Q: The target is glucosyltransferase-SI from Streptococcus mutans.

Target sequence: PNSGNEVRNRFVRNSKGDWFLFDHNGIAVTGARVVNGQRLYFKSNGVQAKGELITERKGRIKYYDPNSGNEVR

Starting nanobody, numbered sequentially along the chain: QVQLQESGGGLVQAGGSLRLSCAASGSSLRIIYSGWYRQAPGKQRELLASIISNGGTDYADSVKDRFTISRDNAKNTVYLQINSLKPEDTAVYYCNSLLMDSSGDVYNYWGQGTQVTVSS

Predicted structure:
Amino acid sequence: PNSGNEVRNRFVRNSKGDWFLFDHNGIAVTGARVVNGQRLYFKSNGVQAKGELITERKGRIKYYDPNSGNEVR
Amino acid sequence: QVQLQESGGGLVQAGGSLRLSCAASGSSLRIIYSGWYRQAPGKQRELLASIISNGGTDYADSVKDRFTISRDNAKNTVYLQINSLKPEDTAVYYCNSLLMDSSGDVYNYWGQGTQVTVSS
Repeated sequence: PNSGNEVRNRFVRNSKGDWFLFDHNGIAVTGARVVNGQRLYFKSNGVQAKGELITERKGRIKYYDPNSGNEVR
Repeated sequence: QVQLQESGGGLVQAGGSLRLSCAASGSSLRIIYSGWYRQAPGKQRELLASIISNGGTDYADSVKDRFTISRDNAKNTVYLQINSLKPEDTAVYYCNSLLMDSSGDVYNYWGQGTQVTVSS
């Protein structure tokens, strides 16, 4: 049912406290993703990168903030 | 209402194998993430393996060479194959799953646990 809001992806935590992002069909998001204007990264196991260096496609290395998860440029 | 049913535990000799199952059968909710945990008496619960809806997996270093997590979407079931068992693997094994309904809401459930006992 529509309430006037757009269908949104869901951020959820597992019981260990890791963050994941699932689309409304339940498919886990992996890789680099822009969410609400923020450049985030989800590892191949689904866990959001926070406070880590990530080697992305083509060998680029990026750092993601330990608090926000935003790419630090 | 209980949505997760674990099975496959039991008594096994060191070096043996078991296959644990975690089923959300009888539920319209879909498993989108599962983690297998274990807890030995007097110890903290520890995450051993996880699997997400697109098939990505992760393992604790202590078990990654011996344990394999997999899923069967048609049966709404997640499995943990536990090989080369050692007495120190003796614990209650718990399935923890995130389940999604048709509206996209996500719910967190724990199974009741299944005992694995490894004799030397």

A: All structures and binding effects here are predictions, not measurements.

Q: In the binder's CDR3, L98 rests against the target's V12. What does L98→D do?

A: Predicted affinity is far lower. No reliable pose emerges, but burying a charge against nonpolar V12 is probably costly.

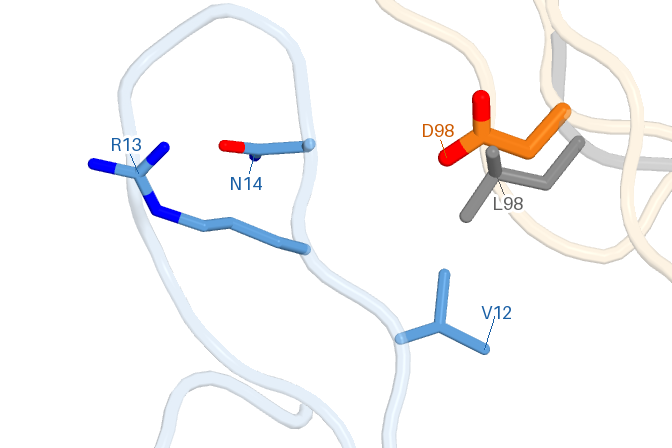
L98→D near V12, R13 and N14, with the old side chain gray, the new one orange and these target residues blue. Each close-up shows one of several predicted models, with close polar atoms joined by dashes; a bond that most other predictions lack is treated as absent in the text.

Q: I52 in CDR2 contacts the target's F20, A28, N45 and G46. How about I52→Q?

A: This variant is less likely to bind, by the model. Its placement is uncertain, though a polar amide may suit this partly hydrophobic patch poorly.

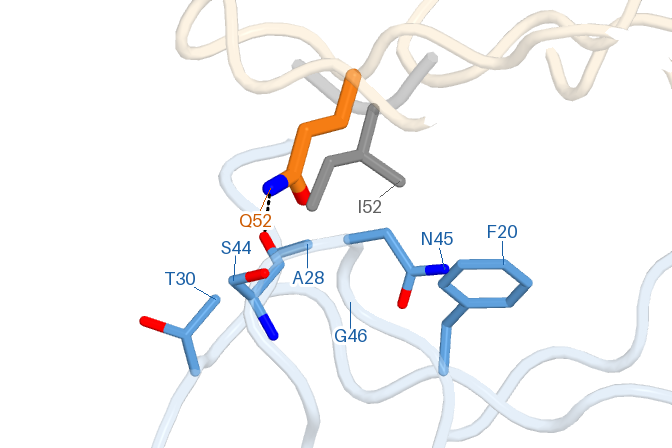
I52→Q with target residues F20, A28, N45 and G46.

Q: The backbone of CDR3's G104 hydrogen-bonds to the target's R10. What comes of G104→N?

A: Predicted affinity is about the same. Asparagine loses that bond and meets the target's H24, perhaps an even trade.

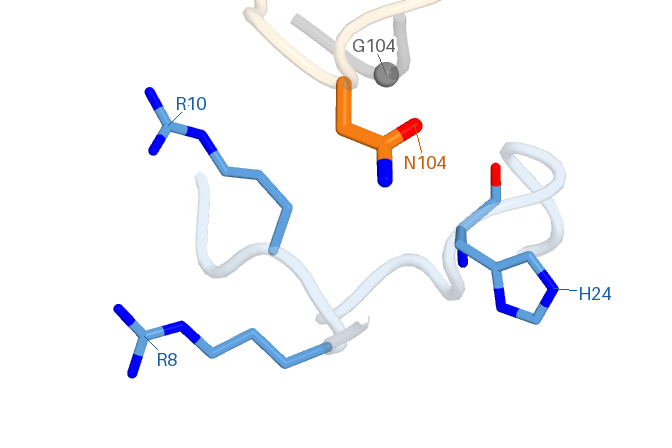
G104→N with target residues R8, R10 and H24.

Q: And I32→F in CDR1, where isoleucine lies against the target's F22 and G26?

A: Predicted affinity is lower. There is no dependable pose to inspect, but the ring may be too bulky here.

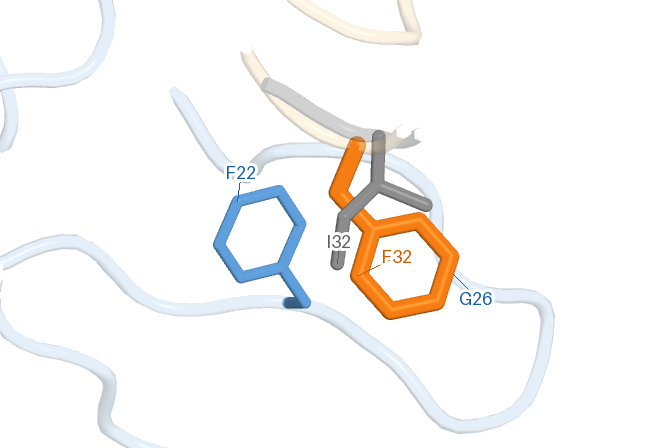
I32→F with target residues F22 and G26.

Q: N108 in CDR3 only grazes the target's R13 and S15. What about N108→D?

A: Binding is about as likely, by the model. Aspartate hydrogen-bonds to S15's backbone and side chain, but the binder's N96 loses its S15 bond and its Y33 stops packing against the target's N14. These changes may cancel.

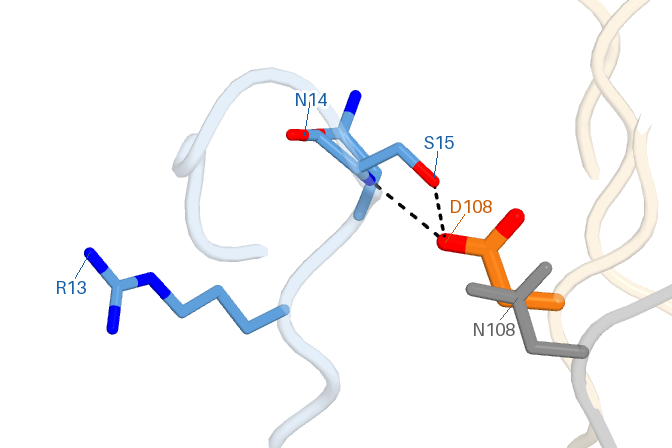
N108→D with target residues R13, N14 and S15.

Q: Back at the binder's G104, with its backbone bond to the target's R10, what does G104→T do?

A: Predicted affinity hardly moves. Threonine keeps the bond and adds contact with the target's H24, apparently of little value.

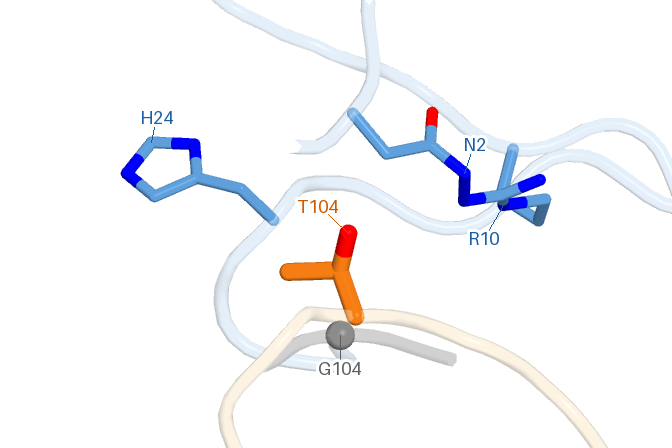
G104→T with target residues N2, R10 and H24.

Q: N54 in CDR2 brushes the target's A28 and T30. How does N54→V fare?

A: It is about as likely to bind, by the model. Valine leans on the target's I27, possibly offsetting a hydrogen bond lost between the binder's S53 and the target's A28 backbone.

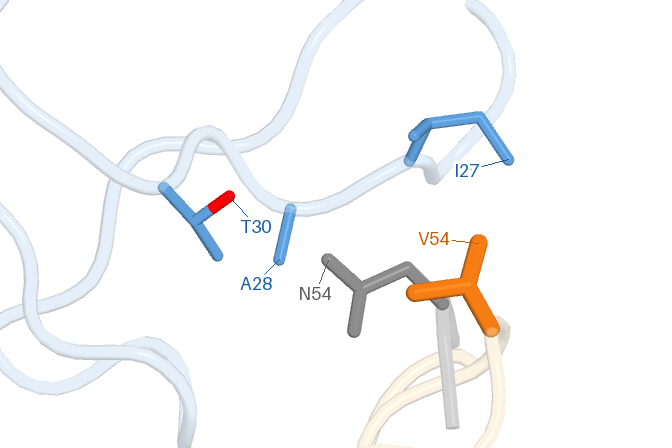
N54→V with target residues I27, A28 and T30.

Q: CDR1's Y33 hydrogen-bonds to the target's N14 and sits against N14 and F20. What about Y33→H?

A: Predicted affinity is essentially unchanged, so the starting design remains the current lead. Histidine keeps those contacts, suggesting either polar ring serves, although the binder's I52 loses touch with the target's G46.

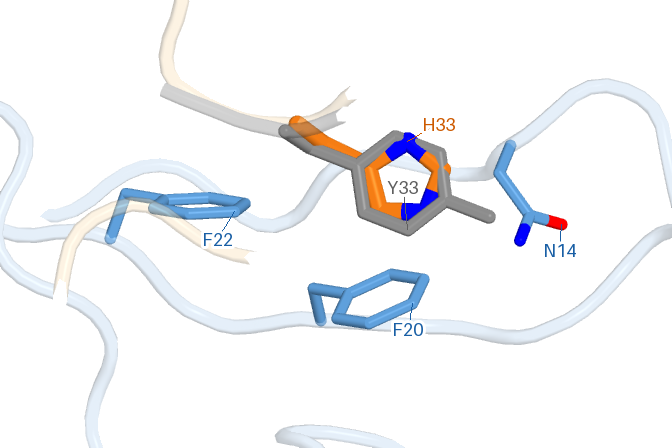
Y33→H with target residues N14, F20 and F22.

Q: What does N54→Q do to the binder's faint contact with the target's A28 and T30?

A: Predicted affinity is higher, and this variant becomes the current lead. Glutamine lies against A28 and takes over the backbone bond from the binder's S53. The binder's L98 gains the target's F22, while its I52 loses the target's G46. Glutamine's reach probably allows a bond that neither asparagine nor valine makes.

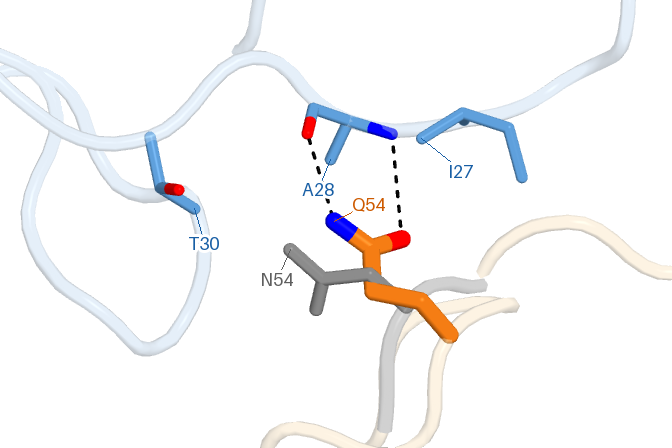
N54→Q with target residues I27, A28 and T30.

Q: D105 in CDR3 forms a salt bridge with the target's R10. What follows from D105→V?

A: By the model, it is less likely to bind than the current lead. Valine scarcely reaches R10, and a hydrogen bond from the binder's N108 to the target's S15 disappears. Losing the charge pair is the likely cause.

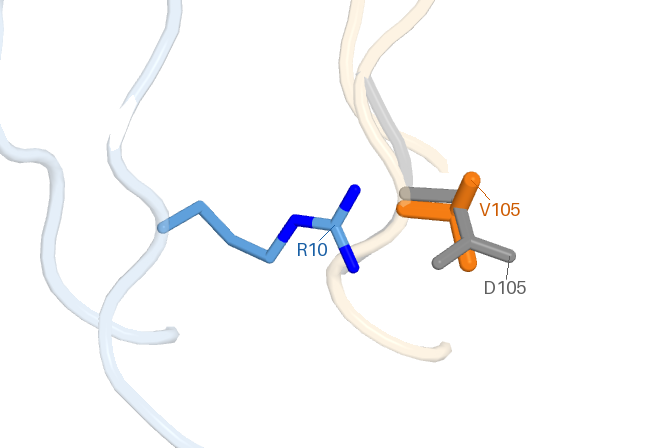
D105→V with target residue R10.

Q: CDR2's D58 touches and hydrogen-bonds to the target's N45. And D58→N?

A: Predicted affinity is lower. Asparagine still touches N45 but loses the bond, while the binder's I52 regains the target's G46. The carboxylate is probably the better acceptor for N45's amide.

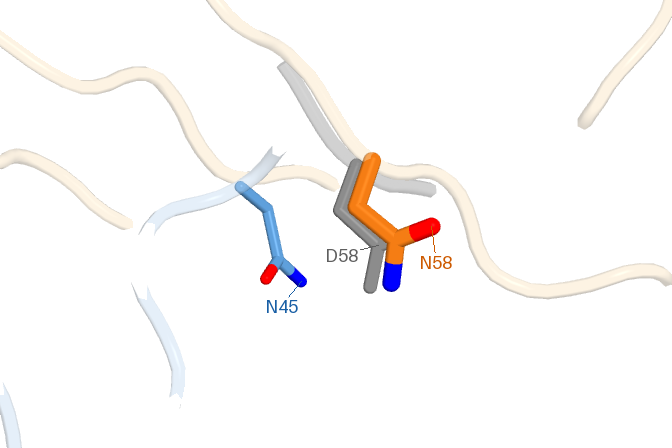
D58→N with target residue N45.

Q: G56 in CDR2 skims the target's S44. What happens with G56→F?

A: The model makes this variant less likely to bind. The ring rests on S44, and the binder's N108 loses its bond to the target's S15. A large hydrophobic group may suit this polar loop poorly.

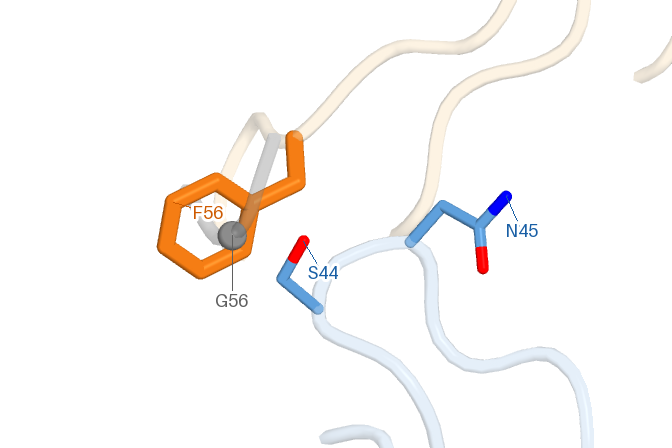
G56→F with target residues S44 and N45.

Q: S103 in CDR3 has only marginal contact with the target's R10. How about S103→Y?

A: Predicted affinity holds level. A hydrogen bond to R10 appears, but through the tyrosine's backbone, so the ring seems to add little.

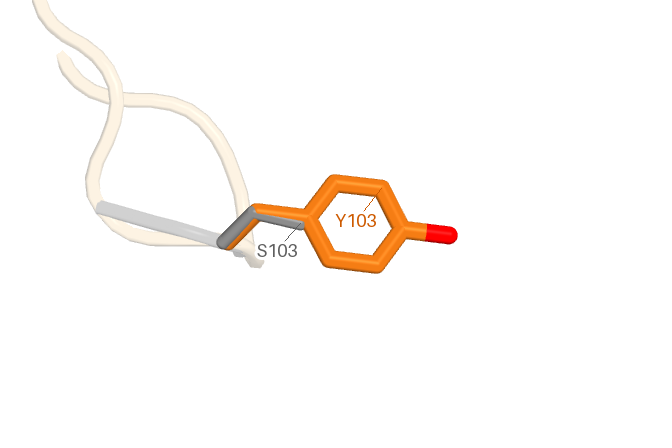
Close-up of S103→Y in the binder.

Q: And S103→R, replacing the same serine at the edge of the target's R10?

A: Binding is about equally likely, by the model. Arginine hardly engages R10, and the binder's W110 loses a hydrogen bond to the target's S15. The side chain at 103 appears to matter little.

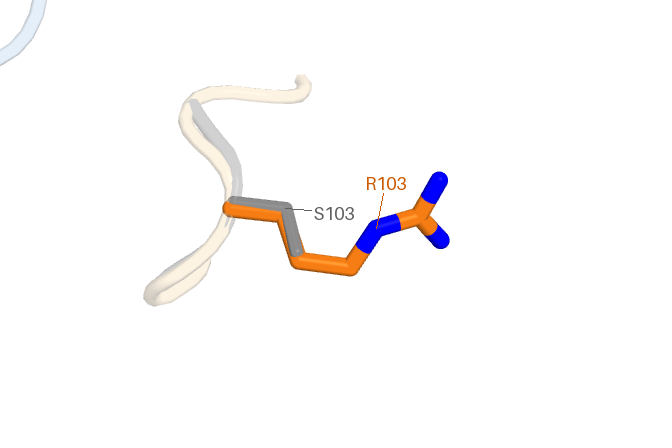
Close-up of S103→R in the binder.

Q: CDR2's S53 hydrogen-bonds to the backbone of the target's G26. What does S53→K do?

A: Predicted affinity is higher, so the mutation joins Q54 in the current lead. Lysine lies along the target's G26 and I27 and bonds to its N25 backbone. The binder's R30 gives up its own bond there, and its W110 loses the bond to the target's S15. Lysine's length plausibly lets it both pack and reach a carbonyl.

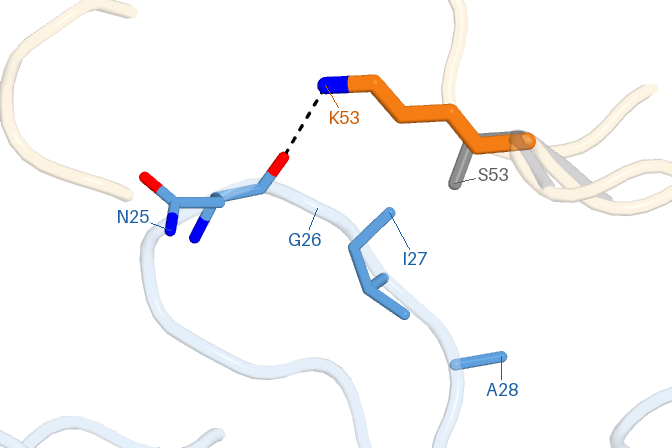
S53→K with target residues N25, G26, I27 and A28.

Q: R30 in CDR1 now has no lasting target contact. What about R30→I?

A: Predicted affinity stays much the same. Isoleucine is equally unengaged, which may explain the tolerance. The binder's M100 gains contact with the target's H24 and N25, and its S103 backbone bonds to the target's R10, without evident benefit.

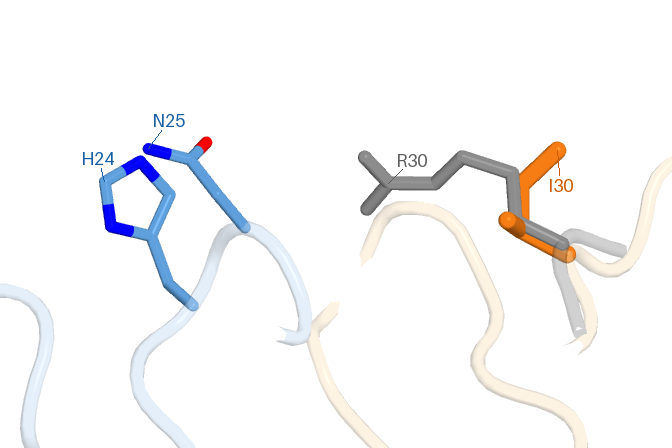
R30→I with target residues H24 and N25.

Q: In the current lead, N108 hydrogen-bonds to the target's S15. What does N108→D do here?

A: This variant is more likely to bind, by the model, and becomes the current lead. Aspartate presses against S15 and bonds to its backbone and side chain. The binder's S50 and T57 gain bonds to the target's N45 and S44 respectively, and its L98 meets the target's N14. Meanwhile the binder's Y33 lets go of N14, and its L47 of the target's K16.

The same mutation was neutral earlier, so its value seems to depend on the background, now containing K53 and Q54. The contacts do not settle why.

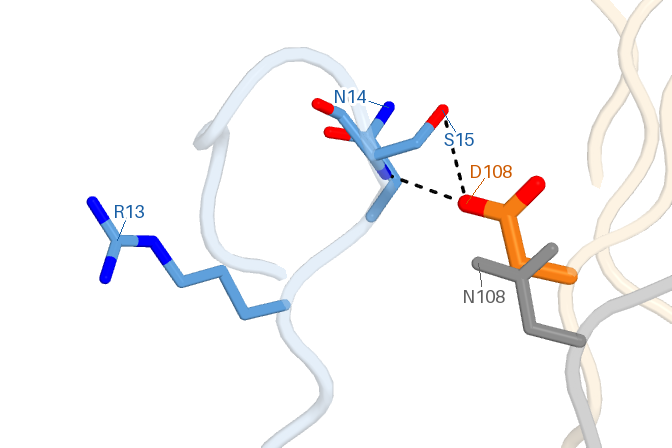
N108→D beside target residues R13, N14 and S15.

Q: The binder's G56 lightly touches the target's S44 and N45. How does G56→N fare?

A: Predicted affinity is higher, making this the current lead. Asparagine hydrogen-bonds to S44's backbone. The binder's S50 and T57 lose their new bonds, but its D58 bonds to N45, and its L47 and W110 settle against the target's K16 and S15 respectively. A small polar side chain probably offers this loop a partner that glycine and phenylalanine lack.

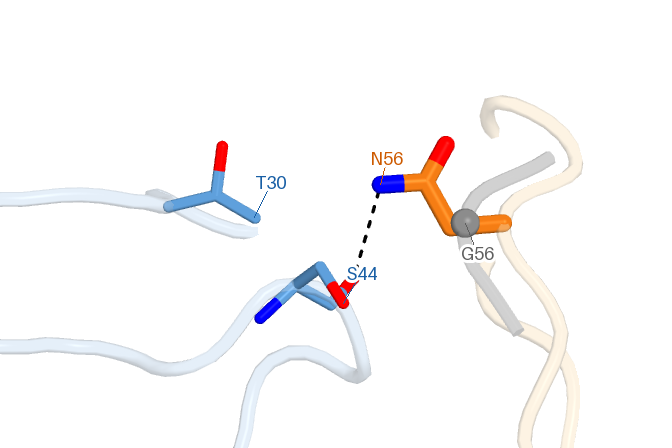
G56→N with target residues T30 and S44.

Q: Which design is best overall?

A: The one carrying S53→K, N54→Q, G56→N and N108→D, whose predicted affinity is far higher than the starting design's and whose interface is modelled with confidence.

Final sequence: QVQLQESGGGLVQAGGSLRLSCAASGSSLRIIYSGWYRQAPGKQRELLASIIKQGNTDYADSVKDRFTISRDNAKNTVYLQINSLKPEDTAVYYCNSLLMDSSGDVYDYWGQGTQVTVSS

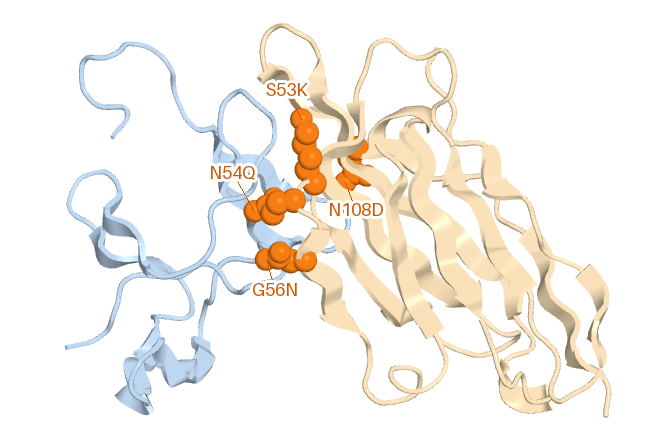
The final complex, with the target pale blue, the binder pale orange and the mutated side chains as orange spheres.

Q: What does this target want from a binder?

A: The predictions favor a hydrophobic centre with aliphatic side chains: the binder's L98 on the target's V12, N14, F20 and F22, its I32 on the target's F22 and G26, and its I52 on the target's A28 and N45.

Around that, they favor hydrogen-bond donors that reach the backbone of the target's loops, with the binder's K53, Q54 and N56 meeting the target's N25, A28 and S44 respectively. Aspartates at binder positions 58, 105 and 108 suit the target's N45, R10 and S15, though D108 helps only in the later background. Binder positions 30, 33, 103 and 104 tolerate the mutations tried without predicted gain.

The predictions argue against giving the binder a negative charge at 98, a polar amide at 52 or a bulky ring at 32 or 56, and against removing its carboxylates at 58 and 105.